Rebuilding a small binder for the bleomycin resistance protein, edit by edit

The target is a bacterial bleomycin resistance protein, from a family known for binding the antibiotic and keeping it away from DNA. The chain used here may be a single domain of it.

Target sequence: MKNEKHISMKSAVPILRSLDEQKAKAFYVDYLGFKIAGEHRFDAEMPLYMMLYRDGCILHVSEHAGDCQLGGAVRIETNRLKDYYEELLTRCVGKARPRIEEVSWGFMEMCLEDPFGNRIIFCEKL

The site is mostly an exposed strand, Ile36 to Arg41, running into a loop of Phe42, Asp43 and Ala44, with Tyr49, Met51 and His60 on neighboring strands. It mixes greasy patches with charge: Glu39 and Asp43 are negative, Arg41 positive.

The binder is a 63-residue minibinder.

Starting sequence: MESERDIAIRQIKEFMRSLGIRGGIFWINVGDDRWRIRVRRLSDSPDLSDENLEMIVSRERRR

Its first helix set Phe15 and Leu19 against the target's Ala37, Gly38, Tyr49 and Met51. Its first strand, around Ile25 to Trp27, paired with the target's strand, while Arg34 and Arg38 on the second strand formed salt bridges with Glu39 and Asp43. All structures and all changes in binding came from a prediction model's own scoring of the interface; nothing was tested at the bench. Each mutant below was built on the parent sequence, meaning the best design up to that point.

1. The first mutant carried Q11M/R41K. Gln11, on the first helix, and the binder's own Arg41, on the second strand, had no steady contact with the target. It would seem that Q11M/R41K leaves predicted affinity for the target higher, so the mutant became the parent sequence. Met11 lightly touched the target's Ala37, and Lys41 still touched nothing. Nearby, Ile21 now packed against Phe42 and Asn29 gained a backbone pairing with Ala37, while Phe15 kept only Met51 and Leu19 only Tyr49. A greasy side chain probably suits Ala37 better than a polar one, though the two edits were not separated.

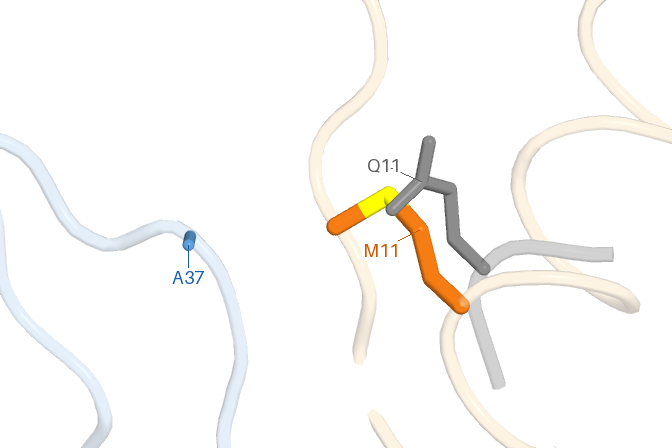
Close-up of Q11M beside the target's Ala37, with the old side chain in gray, the new one in orange and the target in blue. Dashes in these pictures mark polar contacts in a single prediction; the description keeps to bonds found in a majority of the models.

2. Next came I25A/I28V, both on the first strand. Ile25 paired with the target's Arg41 through its backbone and packed its side chain on Asp43; Ile28 lightly touched Ala37 and Gly38. Per the model, binding after I25A/I28V, relative to the parent sequence, moved downward, and the parent stayed. Ala25 kept the backbone pairing but lost the packing on Asp43, while Val28 touched the same residues as before. The likely cost was the smaller side chain at 25, although I28V came along with it.

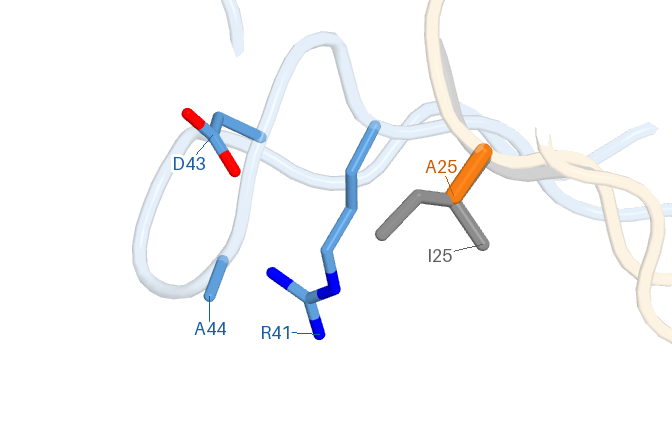
Close-up of I25A near the target's Arg41, Asp43 and Ala44.

3. R40K/E54A changed two residues, on the second and third strands, that had no steady contact with the target. Consider R40K/E54A, which is predicted to leave binding about where it was; the parent sequence was kept. Neither Lys40 nor Ala54 made a new contact, which fits positions that sit away from the interface.

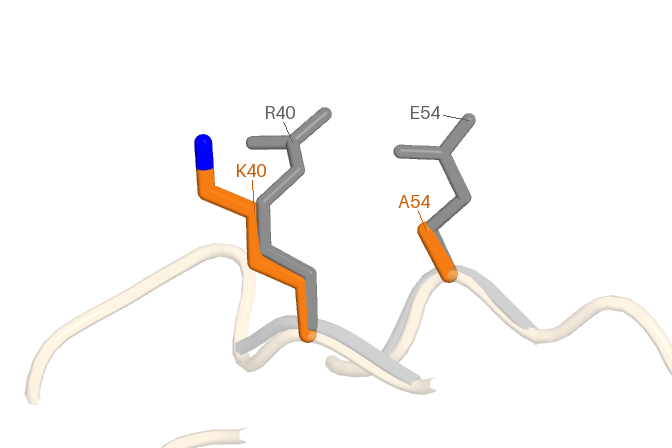
Close-up of R40K and E54A, where no target residue is near enough to be drawn.

4. F15V/I25H altered the helix and the first strand together. Phe15 packed on the target's Met51, and Ile25 held its place by Arg41 and Asp43. It would seem that F15V/I25H leaves predicted affinity for the target far lower, so the parent stayed. The model no longer placed this mutant with confidence, so no new contacts can be read. Valine offers Met51 much less surface than phenylalanine, a plausible part of the loss, but the edits cannot be told apart.

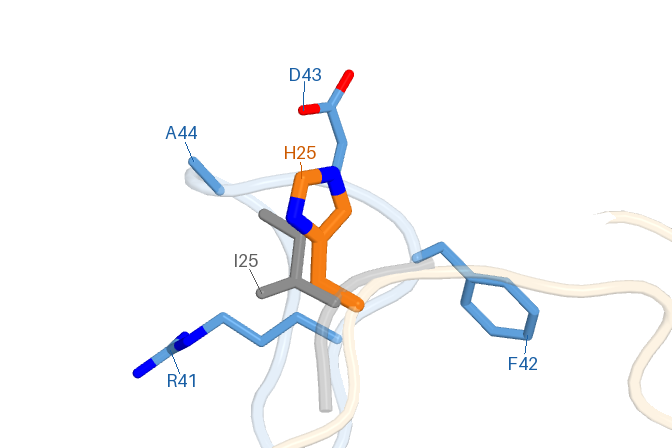
Close-up of I25H near the target's Arg41, Phe42, Asp43 and Ala44.

5. F26V/I28A trimmed two side chains on the first strand. Phe26 packed on the target's His40, and Ile28 lightly touched Ala37 and Gly38. Per the model, binding after F26V/I28A, relative to the parent sequence, moved sharply downward, and the parent was retained. Val26 made only slight contact with Glu39 and His40, and Ala28 stayed near Ala37 and Gly38. Phe15 regained its packing on those last two residues, which did not make up the difference. Losing the aromatic ring against His40 is the likelier cause.

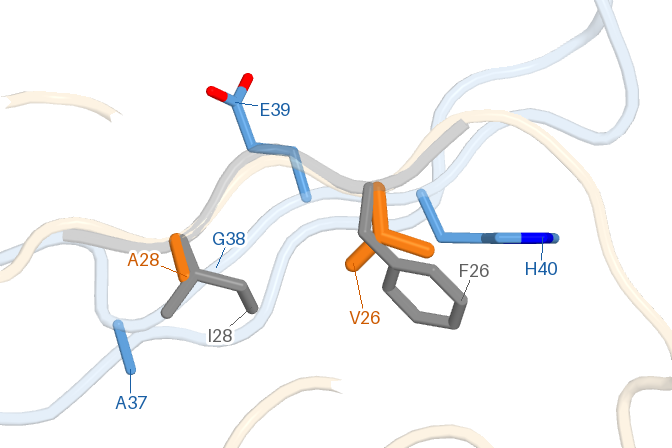
Close-up of F26V and I28A near the target's Ala37, Gly38, Glu39 and His40.

6. I25A/F26E/R34E put two acids at the interface. Ile25 sat by Arg41 and Asp43, Phe26 packed on His40, and Arg34 formed a salt bridge with Glu39. Consider I25A/F26E/R34E, which is predicted to worsen binding greatly; the parent sequence stood. No trustworthy pose came back. R34E would set one negative charge facing another at the target's Glu39, a probable contributor among three edits.

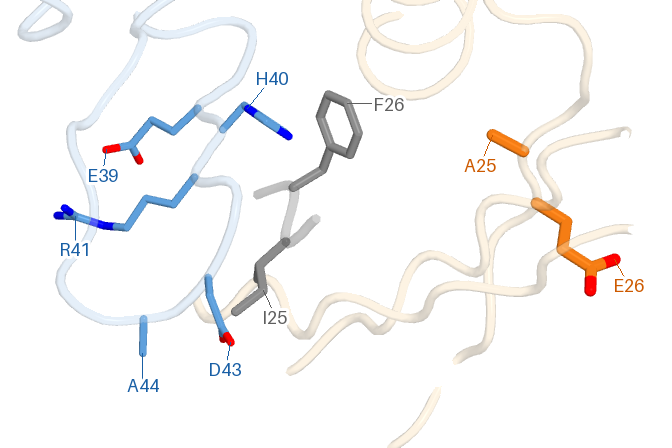
Close-up of I25A and F26E, with the mutant laid onto the parent's pose, near the target's Glu39, His40, Arg41, Asp43 and Ala44.

7. I21H/R34W reached the loop before the first strand as well as the second strand. Ile21 packed on the target's His40 and Phe42, and Arg34 bridged to Glu39. It would seem that I21H/R34W leaves predicted affinity for the target lower, so the parent stayed. His21 had no steady contact. Trp34 packed on Ile36 instead of pairing with Glu39, and Asn29 lost its side-chain hydrogen bond to the backbone of Ile36, while Arg22 now packed on Phe42. The new greasy contact probably did not replace the lost charge pair and the lost packing of Ile21.

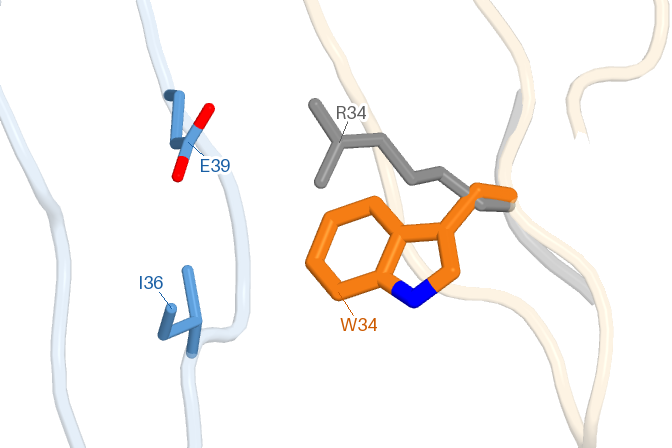
Close-up of R34W near the target's Ile36 and Glu39.

8. I21S/R63E returned to Ile21, again packed on the target's His40 and Phe42, and changed Arg63 at the chain's end, which touched nothing. Per the model, binding after I21S/R63E, relative to the parent sequence, moved steeply downward, and the parent was kept. Ser21 only grazed His40 and Phe42, and Glu63 made no steady contact. Serine is small and polar, so the loss of greasy packing at 21 is the more likely reason.

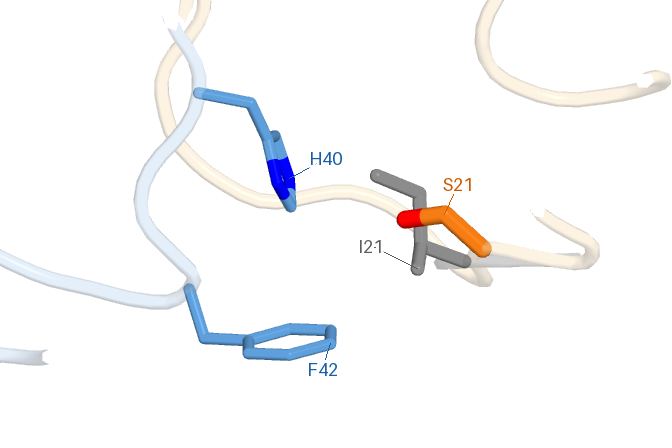
Close-up of I21S near the target's His40 and Phe42.

9. R34Y/R38M removed both arginines that held salt bridges, Arg34 with the target's Glu39 and Arg38 with Asp43. Consider R34Y/R38M, which is predicted to worsen binding greatly; the parent sequence remained. Tyr34 kept a hydrogen bond to Glu39, but Met38 had no steady contact, even as Ile25 picked up packing on Ala44. Uncharged side chains cannot balance these two acids, which probably explains much of the drop.

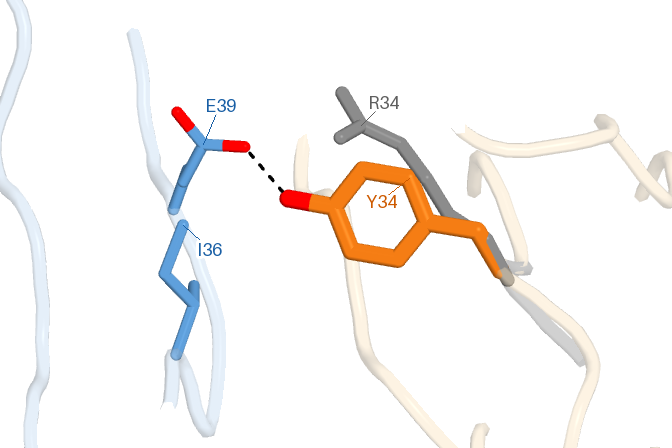
Close-up of R34Y near the target's Ile36 and Glu39.

10. R5E/F15Y/R59I combined one interface edit with two remote ones. Phe15 packed on the target's Met51; Arg5, on the first helix, and Arg59, on the third strand, had no steady contact. It would seem that R5E/F15Y/R59I leaves predicted affinity for the target higher, and this mutant became the new parent sequence. Tyr15 still packed on Met51, Phe26 now reached Met51 too, and Glu5 and Ile59 stayed clear of the target. Tyrosine keeps the aromatic ring, so it plausibly does the same job, but the gain cannot be assigned to any one edit.

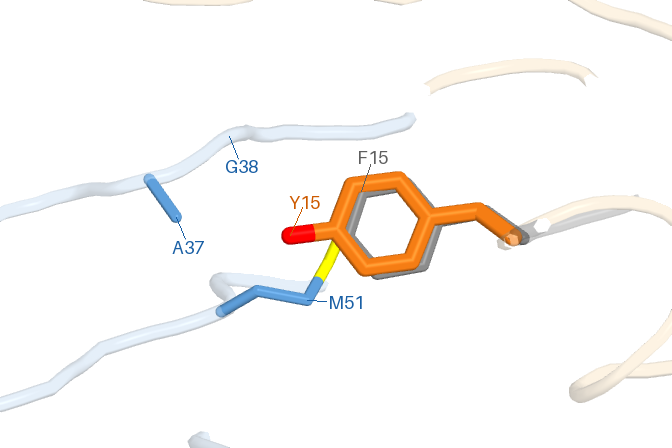
Close-up of F15Y near the target's Ala37, Gly38 and Met51.

11. M11N/L19I/R38E touched three contact positions. Met11 brushed the target's Ala37, Leu19 packed on Tyr49, and Arg38 formed its salt bridge with Asp43. Per the model, binding after M11N/L19I/R38E, relative to the parent sequence, moved far downward, and the parent stayed. The mutant had no reliable pose. R38E would bring a negative charge to Asp43, likely a repulsive match, though the other two edits may also have mattered.

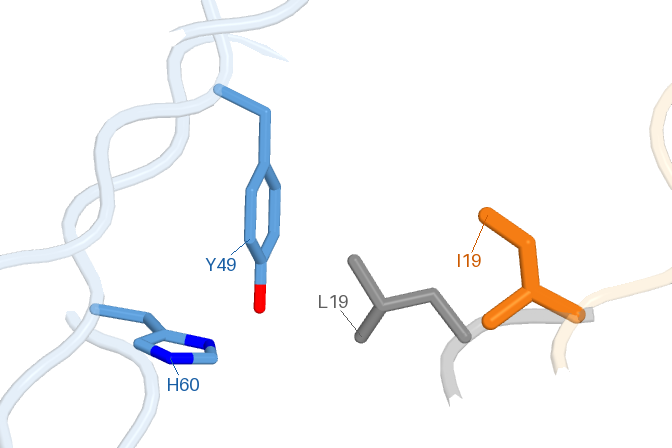
Close-up of L19I near the target's Tyr49 and His60.

12. I12M/K13R changed two neighbors on the first helix, neither in steady contact with the target. Consider I12M/K13R, which is predicted to improve binding; the mutant became the parent sequence. Met12 and Arg13 made no steady contact either, so the interface does not explain the gain.

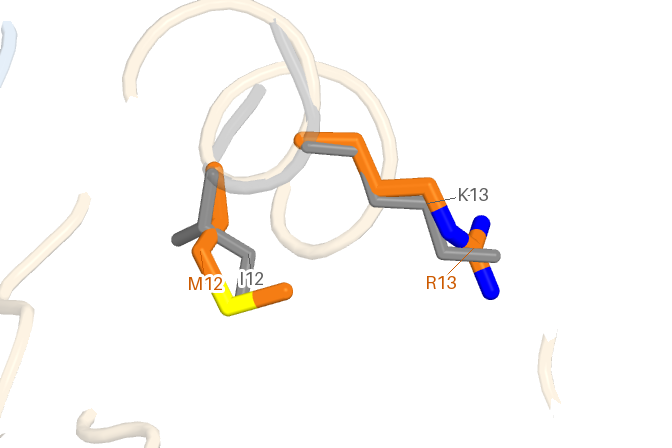
Close-up of I12M and K13R, where no target residue is near enough to be drawn.

13. Y15V/W27F/I28V reduced three side chains. Tyr15 packed on the target's Met51, Trp27 packed on Glu39, His40 and Arg41 while pairing with Glu39 through its backbone, and Ile28 lightly touched Ala37 and Gly38. It would seem that Y15V/W27F/I28V leaves predicted affinity for the target far lower, so the parent stayed. Val15 still reached Met51, Phe27 lost only His40, and Val28 kept its light touches. Leu19 and Ile21 gained packing, but Asn29 lost its hydrogen bonds to Ile36 and Ala37. Smaller side chains probably filled the site less well.

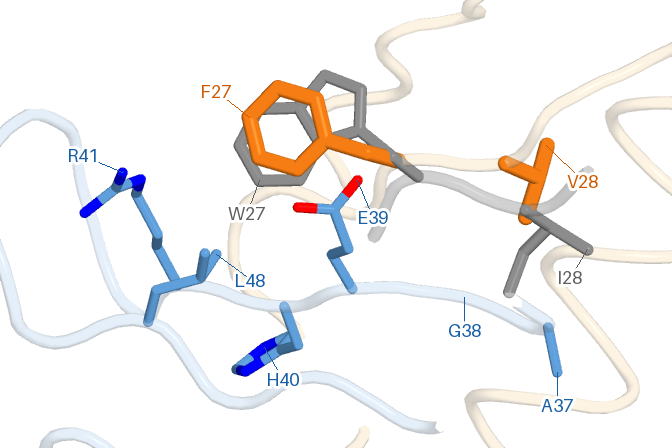
Close-up of W27F and I28V near the target's Ala37, Gly38, Glu39, His40 and Arg41.

14. I25E/R34Y/R38Y replaced Ile25, which packed on the target's Asp43, and the two arginines bridged to Glu39 and Asp43. Per the model, binding after I25E/R34Y/R38Y, relative to the parent sequence, moved heavily downward, and the parent was kept. Glu25 retained the backbone pairing with Arg41 but not the packing, Tyr34 hydrogen-bonded to Glu39, and Tyr38 had no steady contact. Trp27 also lost its packing on Glu39 and Arg41. Adding an acid and removing two positive charges probably suited this acidic stretch poorly.

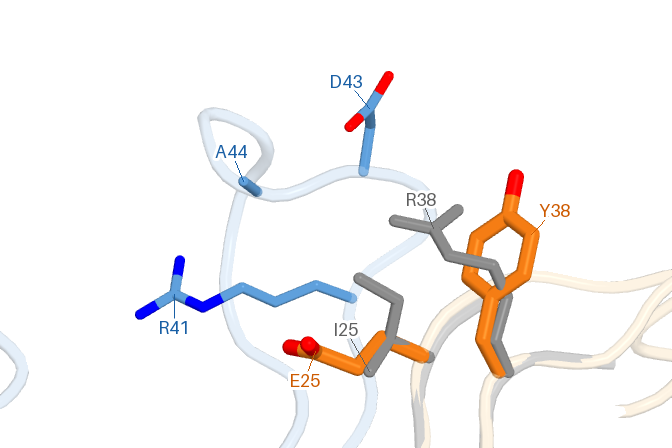
Close-up of I25E and R38Y near the target's Arg41, Asp43 and Ala44.

15. M11V/I21V/I28T made three modest changes. Met11 and Ile28 lightly touched the target's Ala37, Ile28 also Gly38, and Ile21 packed on His40. Consider M11V/I21V/I28T, which is predicted to worsen binding greatly; the parent sequence held. Val21 packed on His40 and Phe42, and Thr28 gained a side-chain hydrogen bond to the backbone of Ala37. Tyr15 and Leu19 gained packing as well, while Asn29 lost its backbone pairing with Ala37. That one loss hardly accounts for so large a drop, so the contacts leave it mostly unexplained.

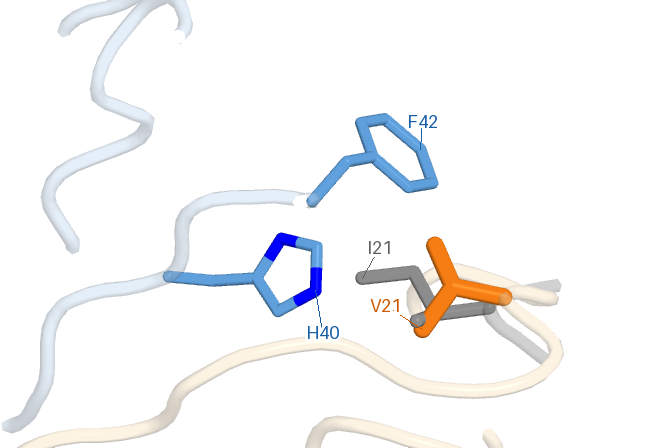
Close-up of I21V near the target's His40 and Phe42.

16. G24P/R38H changed Gly24, which lightly touched the target's His40, Arg41 and Phe42, and Arg38, bridged to Asp43. It would seem that G24P/R38H leaves predicted affinity for the target far lower, so the parent stayed. No dependable pose emerged. Proline is rigid and fits poorly within strands, and histidine is a weaker positive partner than arginine; either could be to blame.

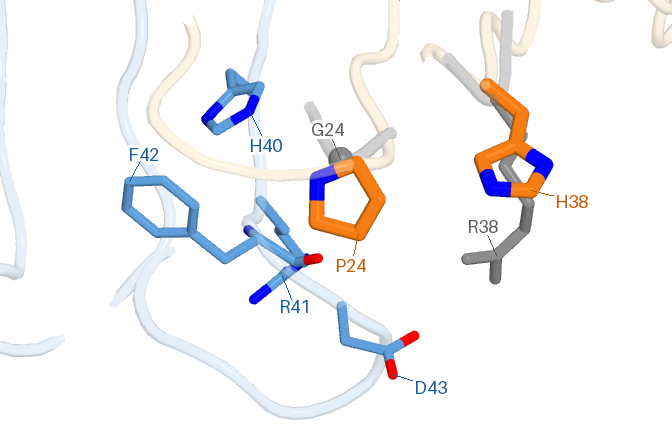
Close-up of G24P and R38H, with the mutant laid onto the parent's pose, near the target's His40, Arg41, Phe42 and Asp43.

17. Y15P/I25E/R38M altered Tyr15, packed on the target's Met51, Ile25, packed on Asp43, and Arg38, bridged to Asp43. Per the model, binding after Y15P/I25E/R38M, relative to the parent sequence, moved far downward, and the parent stood. Again the model gave no confident placement. Proline tends to disrupt helices and lacks an aromatic ring, a probable problem at 15, but the three edits cannot be separated.

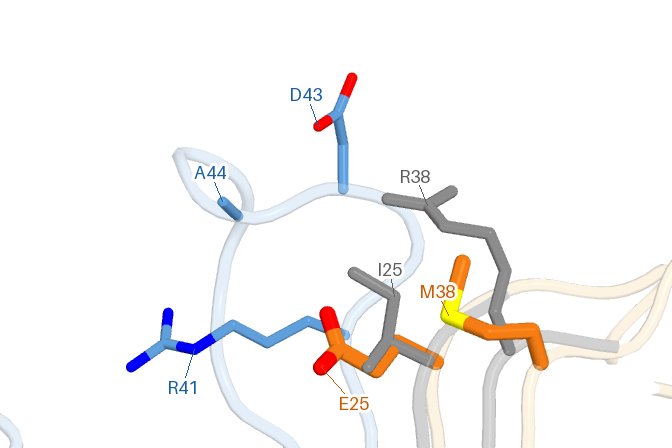
Close-up of I25E and R38M near the target's Arg41, Asp43 and Ala44.

The best design overall was therefore the mutant from paragraph 12, which carries Q11M, R41K, R5E, F15Y, R59I, I12M and K13R. It is predicted to bind far better than the starting design.

Final sequence: MESEEDIAIRMMREYMRSLGIRGGIFWINVGDDRWRIRVRKLSDSPDLSDENLEMIVSIERRR

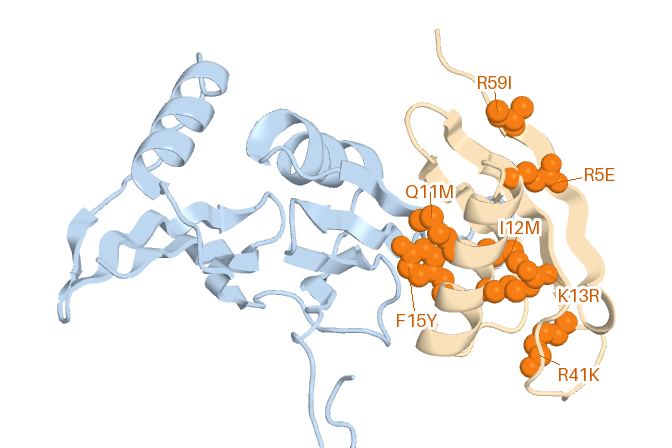
The whole final complex, with the target in pale blue, the binder in pale orange and the side chains that differ from the start as orange spheres.

What this target wants from a binder, as far as the predictions go, is a first strand that pairs with its exposed edge, flanked by greasy and positive side chains. On the helix, position 15 favors an aromatic residue against Met51: phenylalanine and tyrosine both served, while every mutant with valine or proline there fell. Leu19, against Tyr49, is best kept, though its one replacement came with other edits.

At 21, a greasy side chain of isoleucine's size is favored next to His40 and Phe42. Serine is the clearest warning, while valine failed only in company. Ile25 by Asp43, Phe26 on His40 and Trp27 across Glu39 to Arg41 are also worth keeping, since every mutant that changed them lost ground, always alongside other edits. Asn29 helps through its bonds to Ile36 and Ala37.

On the second strand, the predictions favor positive charge: Arg34 for Glu39 and Arg38 for Asp43. Acids, aromatics and other neutral replacements there all appeared in mutants that fell, though never alone. Proline at 15 or 24 is best avoided. Finally, edits away from the interface can accompany gains, as I12M/K13R did, but the contacts do not say why.